Antibody variants against cold shock-like protein CspA

The target is the bacterial cold shock-like protein CspA: MPSGTVKWFNDAKGFGFIQPDGGGADAFAHFSAIQAEGFKTLKEGARVEFELAEGAKGMMAMNIRPDPNTDTQAETSASPTAETGP

We start from this antibody Fv, with heavy and light chains each numbered sequentially: VH: QVQLVESGGGVVRPGRSLRLSCAASGFLSILDFINWVRQAPGKGLEWVAYISLLDNAIYYRDSVKGRFTISRDDSKNTLYLQMNSLRTEDTAVYYCARSGITWDNGTAYYVGMDVWGLGTTVTVSS VL: DIVMTQSPLSLSVTPGEPASISCRSSQSVRVPKEYSLLDWYLQKPGHSPQLLIYLASNRFSGVPDRFSGSGSGTEYTLKISRVEAEDVGVYYCMQHYDRRYTFGQGTKLEIK

Folding the sequences together gives this model.
Amino acid sequence: MPSGTVKWFNDAKGFGFIQPDGGGADAFAHFSAIQAEGFKTLKEGARVEFELAEGAKGMMAMNIRPDPNTDTQAETSASPTAETGP
Amino acid sequence: QVQLVESGGGVVRPGRSLRLSCAASGFLSILDFINWVRQAPGKGLEWVAYISLLDNAIYYRDSVKGRFTISRDDSKNTLYLQMNSLRTEDTAVYYCARSGITWDNGTAYYVGMDVWGLGTTVTVSS
Amino acid sequence: DIVMTQSPLSLSVTPGEPASISCRSSQSVRVPKEYSLLDWYLQKPGHSPQLLIYLASNRFSGVPDRFSGSGSGTEYTLKISRVEAEDVGVYYCMQHYDRRYTFGQGTKLEIK
Repeated sequence: MPSGTVKWFNDAKGFGFIQPDGGGADAFAHFSAIQAEGFKTLKEGARVEFELAEGAKGMMAMNIRPDPNTDTQAETSASPTAETGP
Repeated sequence: QVQLVESGGGVVRPGRSLRLSCAASGFLSILDFINWVRQAPGKGLEWVAYISLLDNAIYYRDSVKGRFTISRDDSKNTLYLQMNSLRTEDTAVYYCARSGITWDNGTAYYVGMDVWGLGTTVTVSS
Repeated sequence: DIVMTQSPLSLSVTPGEPASISCRSSQSVRVPKEYSLLDWYLQKPGHSPQLLIYLASNRFSGVPDRFSGSGSGTEYTLKISRVEAEDVGVYYCMQHYDRRYTFGQGTKLEIK
């Protein structure tokens, strides 16, 4: 089971990227691939487990399982924009 | 690679409708966004709308929201912009353009519009 | 909407001389880890726009290295180290930080 660290995730766009452990190419992470209850998001620096799928342009992360206890490792950082609907 | 061809432009009176097509040749990735961008005569670029090919989320600039609608026909690899209640200020060349995710040396980026069509002209006049 | 303001709106440059175009956003378009969701486009006379710079500082494939982009937050700059005749056209910055993308007004570059 691949694991890695969330590089960033933008709630307004509904996607971000994960850096896999061991130096593989960045994986695209769409909110719909996150296995979590409630609002599906990822925190920068969070540790995740996921499956890799090869897309036409590059790697996609599937079945993403965030660990809520690992997001405390991130430094104080401000998300650039919280999601707000029209 | 991917090429985009717009069609469906024309001359119409205010209040009428037109449907623009953006036909893609080549492969559009599920990670791509298709944008509509317009340019009034002698003016700058103005973003109109986009659709995400992953989840079909669609967003419009305020001045066209409620009047313009994007739709897809995947069997024809074509996107449409239905333009209703046209106004003279909608007069422009309309481009479709692809944006999305690009990998460079293993690093992924969300980039802007790397493929543009040649445009189709819409004139709304009395 | 995020307003993008370009300066200058027009410039005339002697071939071989540098050019600089600024773009200011009404709010930050930066995401964490140094990414700015700000691109630069060139529209040559009679052509569709073409991508020059993505994420503030990355040259798109095939773009000559005399073009460079910089900036962060609300302030961005496109530089051309030595202007050539084929650089004539209108330059646009664009933010794609939020769901509603916006372009700057454009900067027309001409050769003296």

Every structure and binding effect here is computed, and nothing is measured.

1. We assess heavy phenylalanine 33 to glycine, and the binder is predicted to underperform the starting design. The ring, in CDR-H1, rests against target Phe15, and glycine has no side chain to replace it. Lost aromatic packing is the likely cause, although the variant cannot be placed reliably on the target. The starting design remains our current lead.

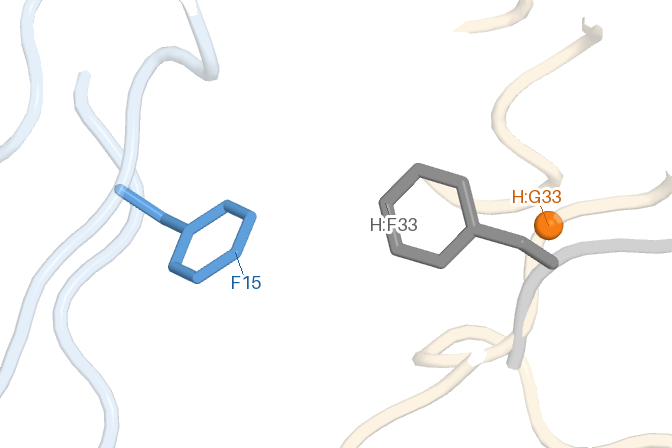
Heavy phenylalanine 33 to glycine near target Phe15, with the old side chain gray, the new residue orange and the target blue. Here and below, any dashes link polar atoms that lie close in one sampled model; some don't hold up in repeat predictions, and the text doesn't count them.

2. We alter the binder by heavy aspartate 32 to glycine, heavy isoleucine 101 to leucine and heavy tyrosine 110 to phenylalanine. Its predicted grip loosens. In the current lead, heavy Asp32 forms a salt bridge with target Lys57, heavy Ile101 sits against target Phe15, Phe17 and Phe28, and heavy Tyr110 meets target Lys13 and Phe15. The new pose is uncertain, and we cannot divide the blame.

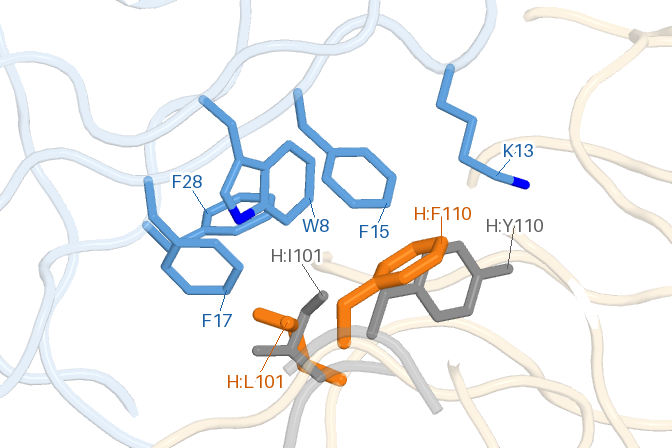
Heavy isoleucine 101 to leucine and tyrosine 110 to phenylalanine, with target Lys13, Phe15, Phe17 and Phe28.

3. The light proline 32 to serine variant is built from the current lead, and is predicted to be much the stronger binder. Both residues touch target Glu44 from CDR-L1. Elsewhere, light Leu37 and Arg99 gain packing against target Asn10 and Ala12 respectively, while heavy Ile30 and Leu31 leave target Met60 and light Lys33 stops packing against target Glu44. Removing proline's backbone constraint may let the loop settle better. We carry serine forward.

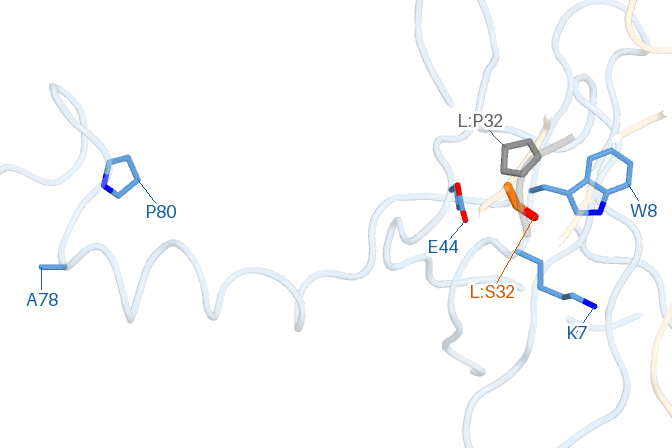
Light proline 32 to serine, with target Lys7, Trp8 and Glu44.

4. If we change heavy isoleucine 101 to leucine alone, the complex is expected to form less readily. This CDR-H3 residue keeps its backbone hydrogen bond to target Lys57, but of the target's phenylalanines it now reaches only Phe17. Heavy Leu54 and Trp103 also lose target Phe28. Isoleucine branches closer to the backbone, a shape that apparently fits this aromatic patch better.

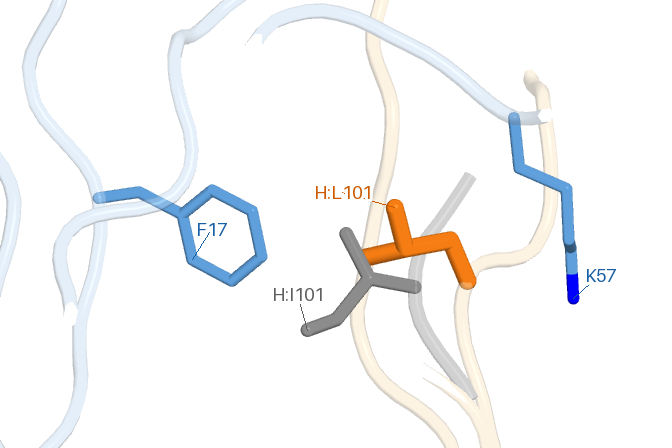
Heavy isoleucine 101 to leucine by target Phe17 and Lys57, the old binder overlaid on the new pose.

5. Next to the current lead, the light tyrosine 101 to phenylalanine variant is predicted to bind about equally well. The CDR-L3 tyrosine hydrogen-bonds to target Lys13, whereas phenylalanine, lacking the hydroxyl, only grazes it. That bond seems to contribute little, and we keep tyrosine.

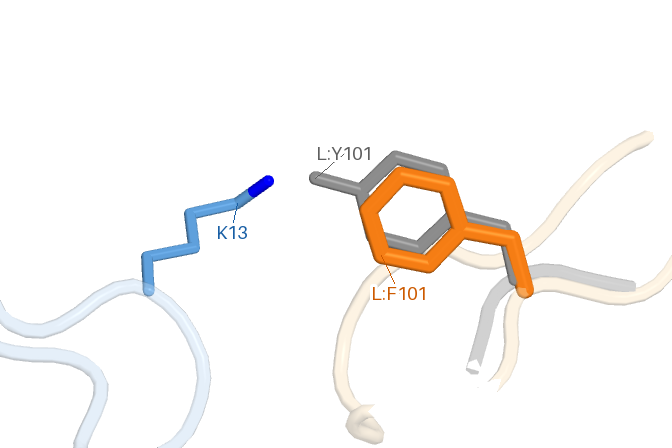
Light tyrosine 101 to phenylalanine by target Lys13, the old binder overlaid on the new pose.

6. In this binder, heavy tryptophan 103 to tyrosine, heavy tyrosine 110 to leucine and light lysine 33 to serine together reduce predicted binding. Heavy Tyr103 gives up tryptophan's packing against target Phe28 and Lys57, reaching target Ala25 and Met59 instead. Heavy Leu110 keeps the same neighbours, and light Ser33 still hydrogen-bonds to target Glu44. Smaller side chains may cover the aromatic surface less well, but no substitution is isolated.

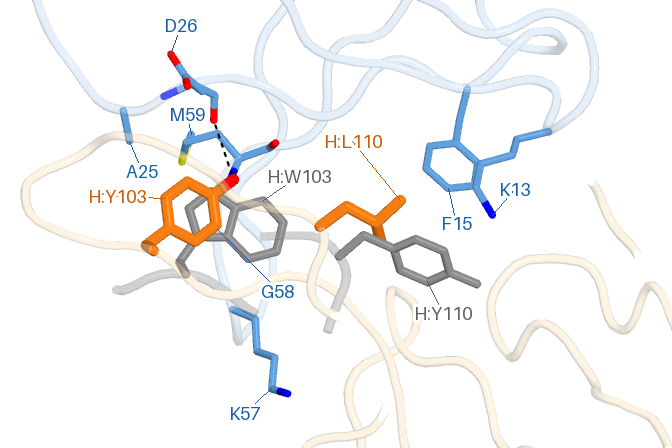
Heavy tryptophan 103 to tyrosine and tyrosine 110 to leucine, with target Phe15, Asp26, Lys57 and Met59.

7. We assess light serine 32 to glycine, and in the prediction it underperforms the current lead. Serine lies against target Glu44, which glycine hardly reaches, and light Leu37 loses target Asn10. So removing proline is probably only part of serine's advantage: glycine may leave the loop too flexible, with nothing to rest on the target.

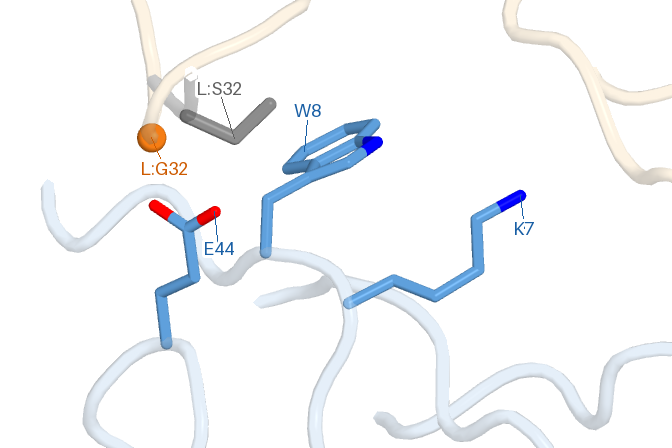
Light serine 32 to glycine, with target Lys7, Trp8 and Glu44.

8. We alter the binder by light histidine 96 to asparagine, and its modelled grip tightens. Both residues hydrogen-bond to target Lys13 through their own backbone in CDR-L3, so the contacts do not explain the gain. This variant becomes the current lead.

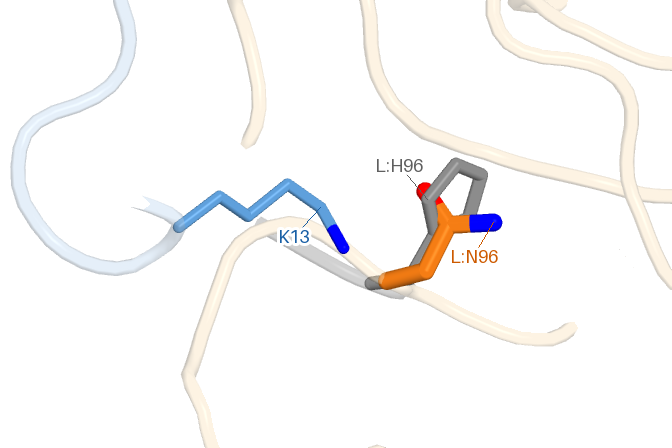
Light histidine 96 to asparagine, with target Lys13.

9. From that lead we build a variant with heavy threonine 107 to tyrosine, light leucine 37 to asparagine and light tyrosine 97 to leucine. It is predicted to be a far weaker binder. Heavy 107 stays peripheral, and light 97 keeps its backbone bond to target Asn10. But light Asn37 gives up leucine's packing against target Trp8, Asn10 and Lys13, and heavy Tyr110 loses that lysine too. A polar amide may be a poor replacement for leucine here, though the other substitutions could contribute.

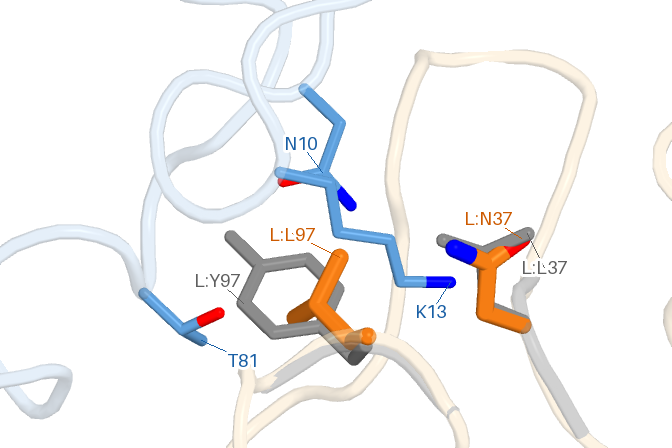
Light tyrosine 97 to leucine and leucine 37 to asparagine by target Asn10 and Lys13, the old binder overlaid on the new pose.

10. If we change light valine 31 to isoleucine, the complex is expected to form about as readily. The larger side chain keeps target Trp8 and Asn10 and adds Phe9. Meanwhile, light Leu37 loses target Trp8, and heavy Tyr110 its hydrogen bond to target Lys13. Gains and losses may cancel, and valine stays.

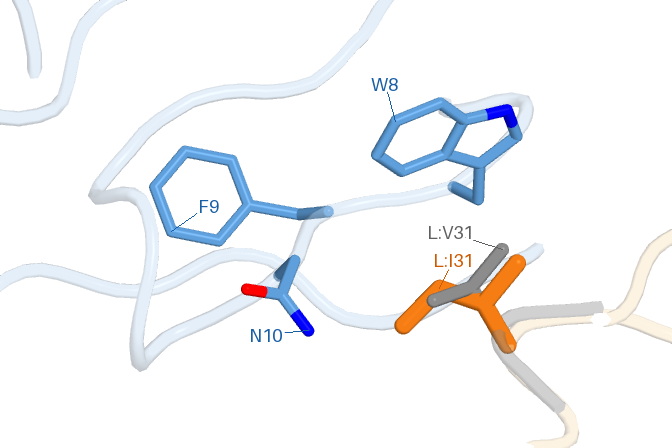
Light valine 31 to isoleucine, with target Trp8, Phe9 and Asn10.

11. Compared with the current lead, the light serine 32 to arginine variant is predicted to bind worse. Arginine adds a salt bridge to target Glu44 and a hydrogen bond to the backbone of target Lys7, while heavy Tyr110 loses target Trp8. Perhaps the new bonds cannot repay that loss and the cost of immobilizing a long, charged side chain.

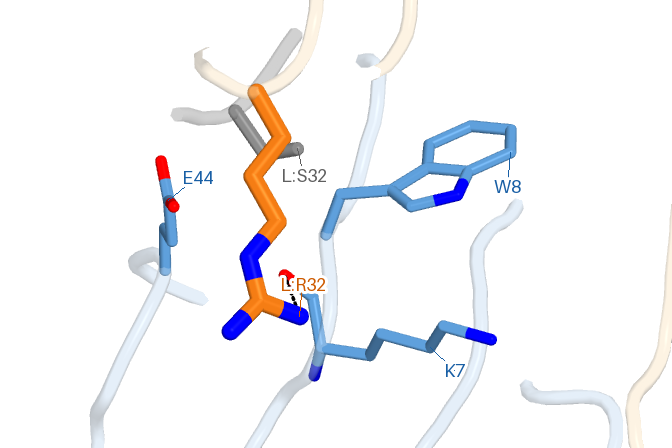
Light serine 32 to arginine, with target Lys7, Trp8 and Glu44.

12. In this binder, heavy glycine 106 to arginine, light asparagine 96 to alanine and light tyrosine 101 to glutamate together boost predicted binding. Heavy Arg106 keeps the backbone pairing with target Asp26, and adds packing against target Ala25 and a hydrogen bond to the backbone of target Gly23. At target Lys13, light Glu101 replaces a hydrogen bond with a salt bridge, light Ala96 retains its backbone bond, and heavy Tyr50 makes contact as light Leu37 withdraws. Longer reach and charge pairing may both help. We carry all three substitutions forward.

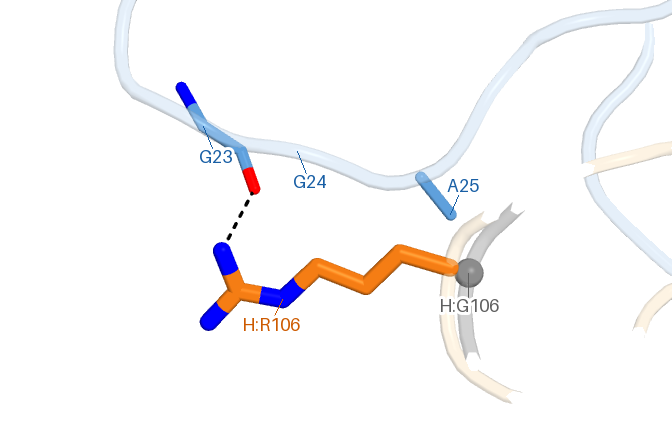
Heavy glycine 106 to arginine, with target Gly23, Gly24 and Ala25.

13. We assess light alanine 96 to asparagine, and the binder is predicted to perform like the current lead. The backbone bond to target Lys13 persists either way. This reversal suggests that the previous gain comes from heavy Arg106, light Glu101 or both. Alanine stays.

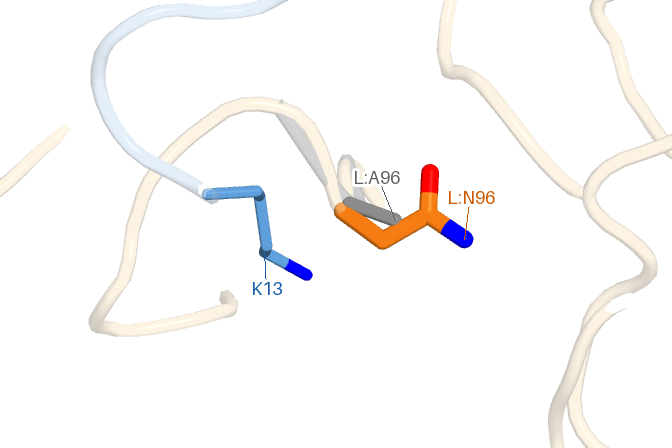
Light alanine 96 to asparagine by target Lys13, the old binder overlaid on the new pose.

14. We alter the binder by light arginine 99 to leucine, and its computed grip stays much as it is. Leucine cannot make arginine's hydrogen bond to the backbone of target Ala12, but still lies against that residue and adds target Lys13. Heavy Asp55 also loses its bond to target His30. Extra packing may offset the lost bonds, and we keep arginine.

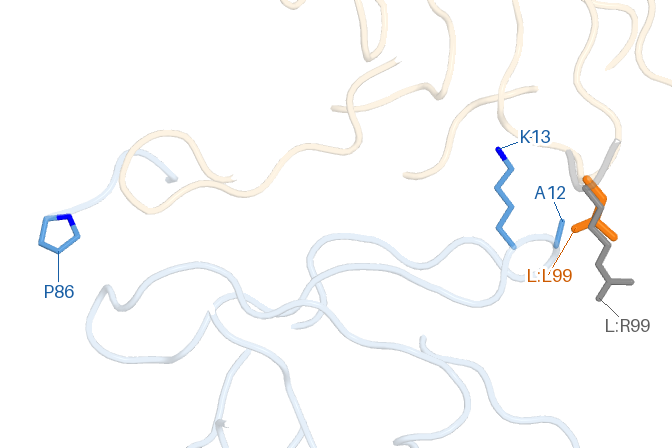
Light arginine 99 to leucine, with target Ala12 and Lys13.

15. We build a variant with heavy threonine 102 to asparagine, heavy threonine 107 to asparagine and light valine 31 to tryptophan. It is predicted to bind far more weakly than the current lead. Heavy 102 still only brushes target Lys57, heavy Asn107 gains a hydrogen bond to target Lys7, and light Trp31 adds target Phe9. However, heavy Tyr50 and Tyr110 lose contacts with target Lys13, and light Ser32 leaves target Glu44. The bulky indole may displace its neighbours, but we cannot separate it from the asparagines.

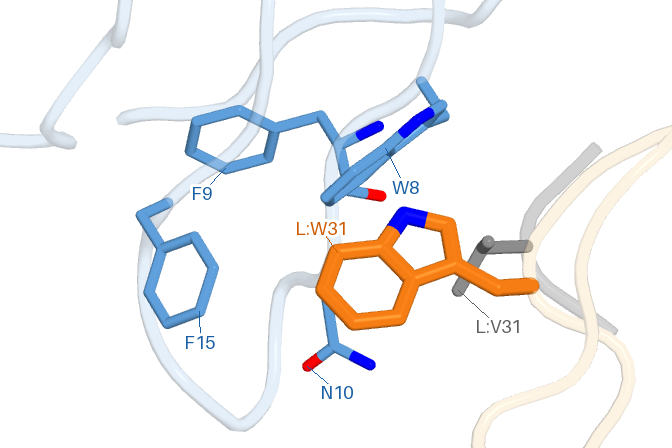
Light valine 31 to tryptophan, with target Trp8, Phe9 and Asn10.

16. If we combine heavy tyrosine 109 to aspartate, heavy tyrosine 110 to glutamate and light aspartate 98 to tyrosine, the complex is expected to form far less readily. The new carboxylates make salt bridges with target Lys7 and Lys13 respectively, while light 98 remains marginal. But heavy Asp32 and Ile101 lose their bonds to target Lys57, and the isoleucine also loses target Phe15. Heavy Glu110 puts charge where a ring covers target Trp8 and Phe15, which is plausibly costly, though not tested alone.

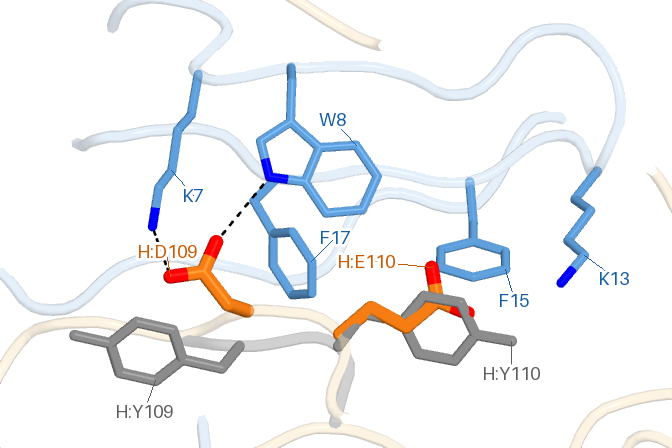
Heavy tyrosine 110 to glutamate and tyrosine 109 to aspartate, with target Lys7, Trp8, Lys13 and Phe15.

The best design overall is variant 12, carrying heavy Arg106 and light Ser32, Ala96 and Glu101. Its interface is modelled with confidence, and it is predicted to bind far better than the start. Here is its sequence: VH: QVQLVESGGGVVRPGRSLRLSCAASGFLSILDFINWVRQAPGKGLEWVAYISLLDNAIYYRDSVKGRFTISRDDSKNTLYLQMNSLRTEDTAVYYCARSGITWDNRTAYYVGMDVWGLGTTVTVSS VL: DIVMTQSPLSLSVTPGEPASISCRSSQSVRVSKEYSLLDWYLQKPGHSPQLLIYLASNRFSGVPDRFSGSGSGTEYTLKISRVEAEDVGVYYCMQAYDRRETFGQGTKLEIK

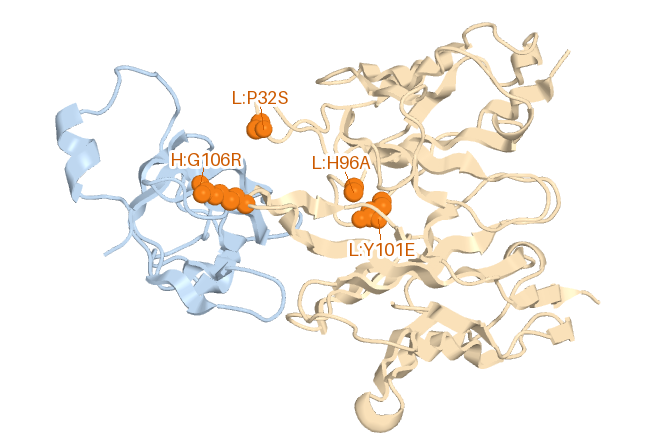
The final complex, with the target pale blue, the binder pale orange and side chains that differ from the start as orange spheres.

So what does CspA want from a binder? The predictions favor well-fitted hydrophobic cover for its Trp8, Phe15, Phe17 and Phe28. Single substitutions support phenylalanine at heavy 33 and isoleucine at heavy 101. Support for heavy Trp103, heavy Tyr110 and light Leu37 comes only from combined changes.

Around that core, they favor acidic partners for the target's lysines, heavy Asp32 for Lys57 and light Glu101 for Lys13, with heavy Arg106 reaching the target loop from Gly23 to Asp26, although none is tested alone. On the light chain, they prefer serine at 32, alanine or asparagine at 96, and a modest aliphatic side chain at 31.

They argue against proline, glycine or arginine at light 32 and, more tentatively, against great bulk at light 31 or acids at heavy 109 and 110. In these predictions, a new salt bridge accompanies a gain only when the heavy chain's packing over the aromatic face stays intact.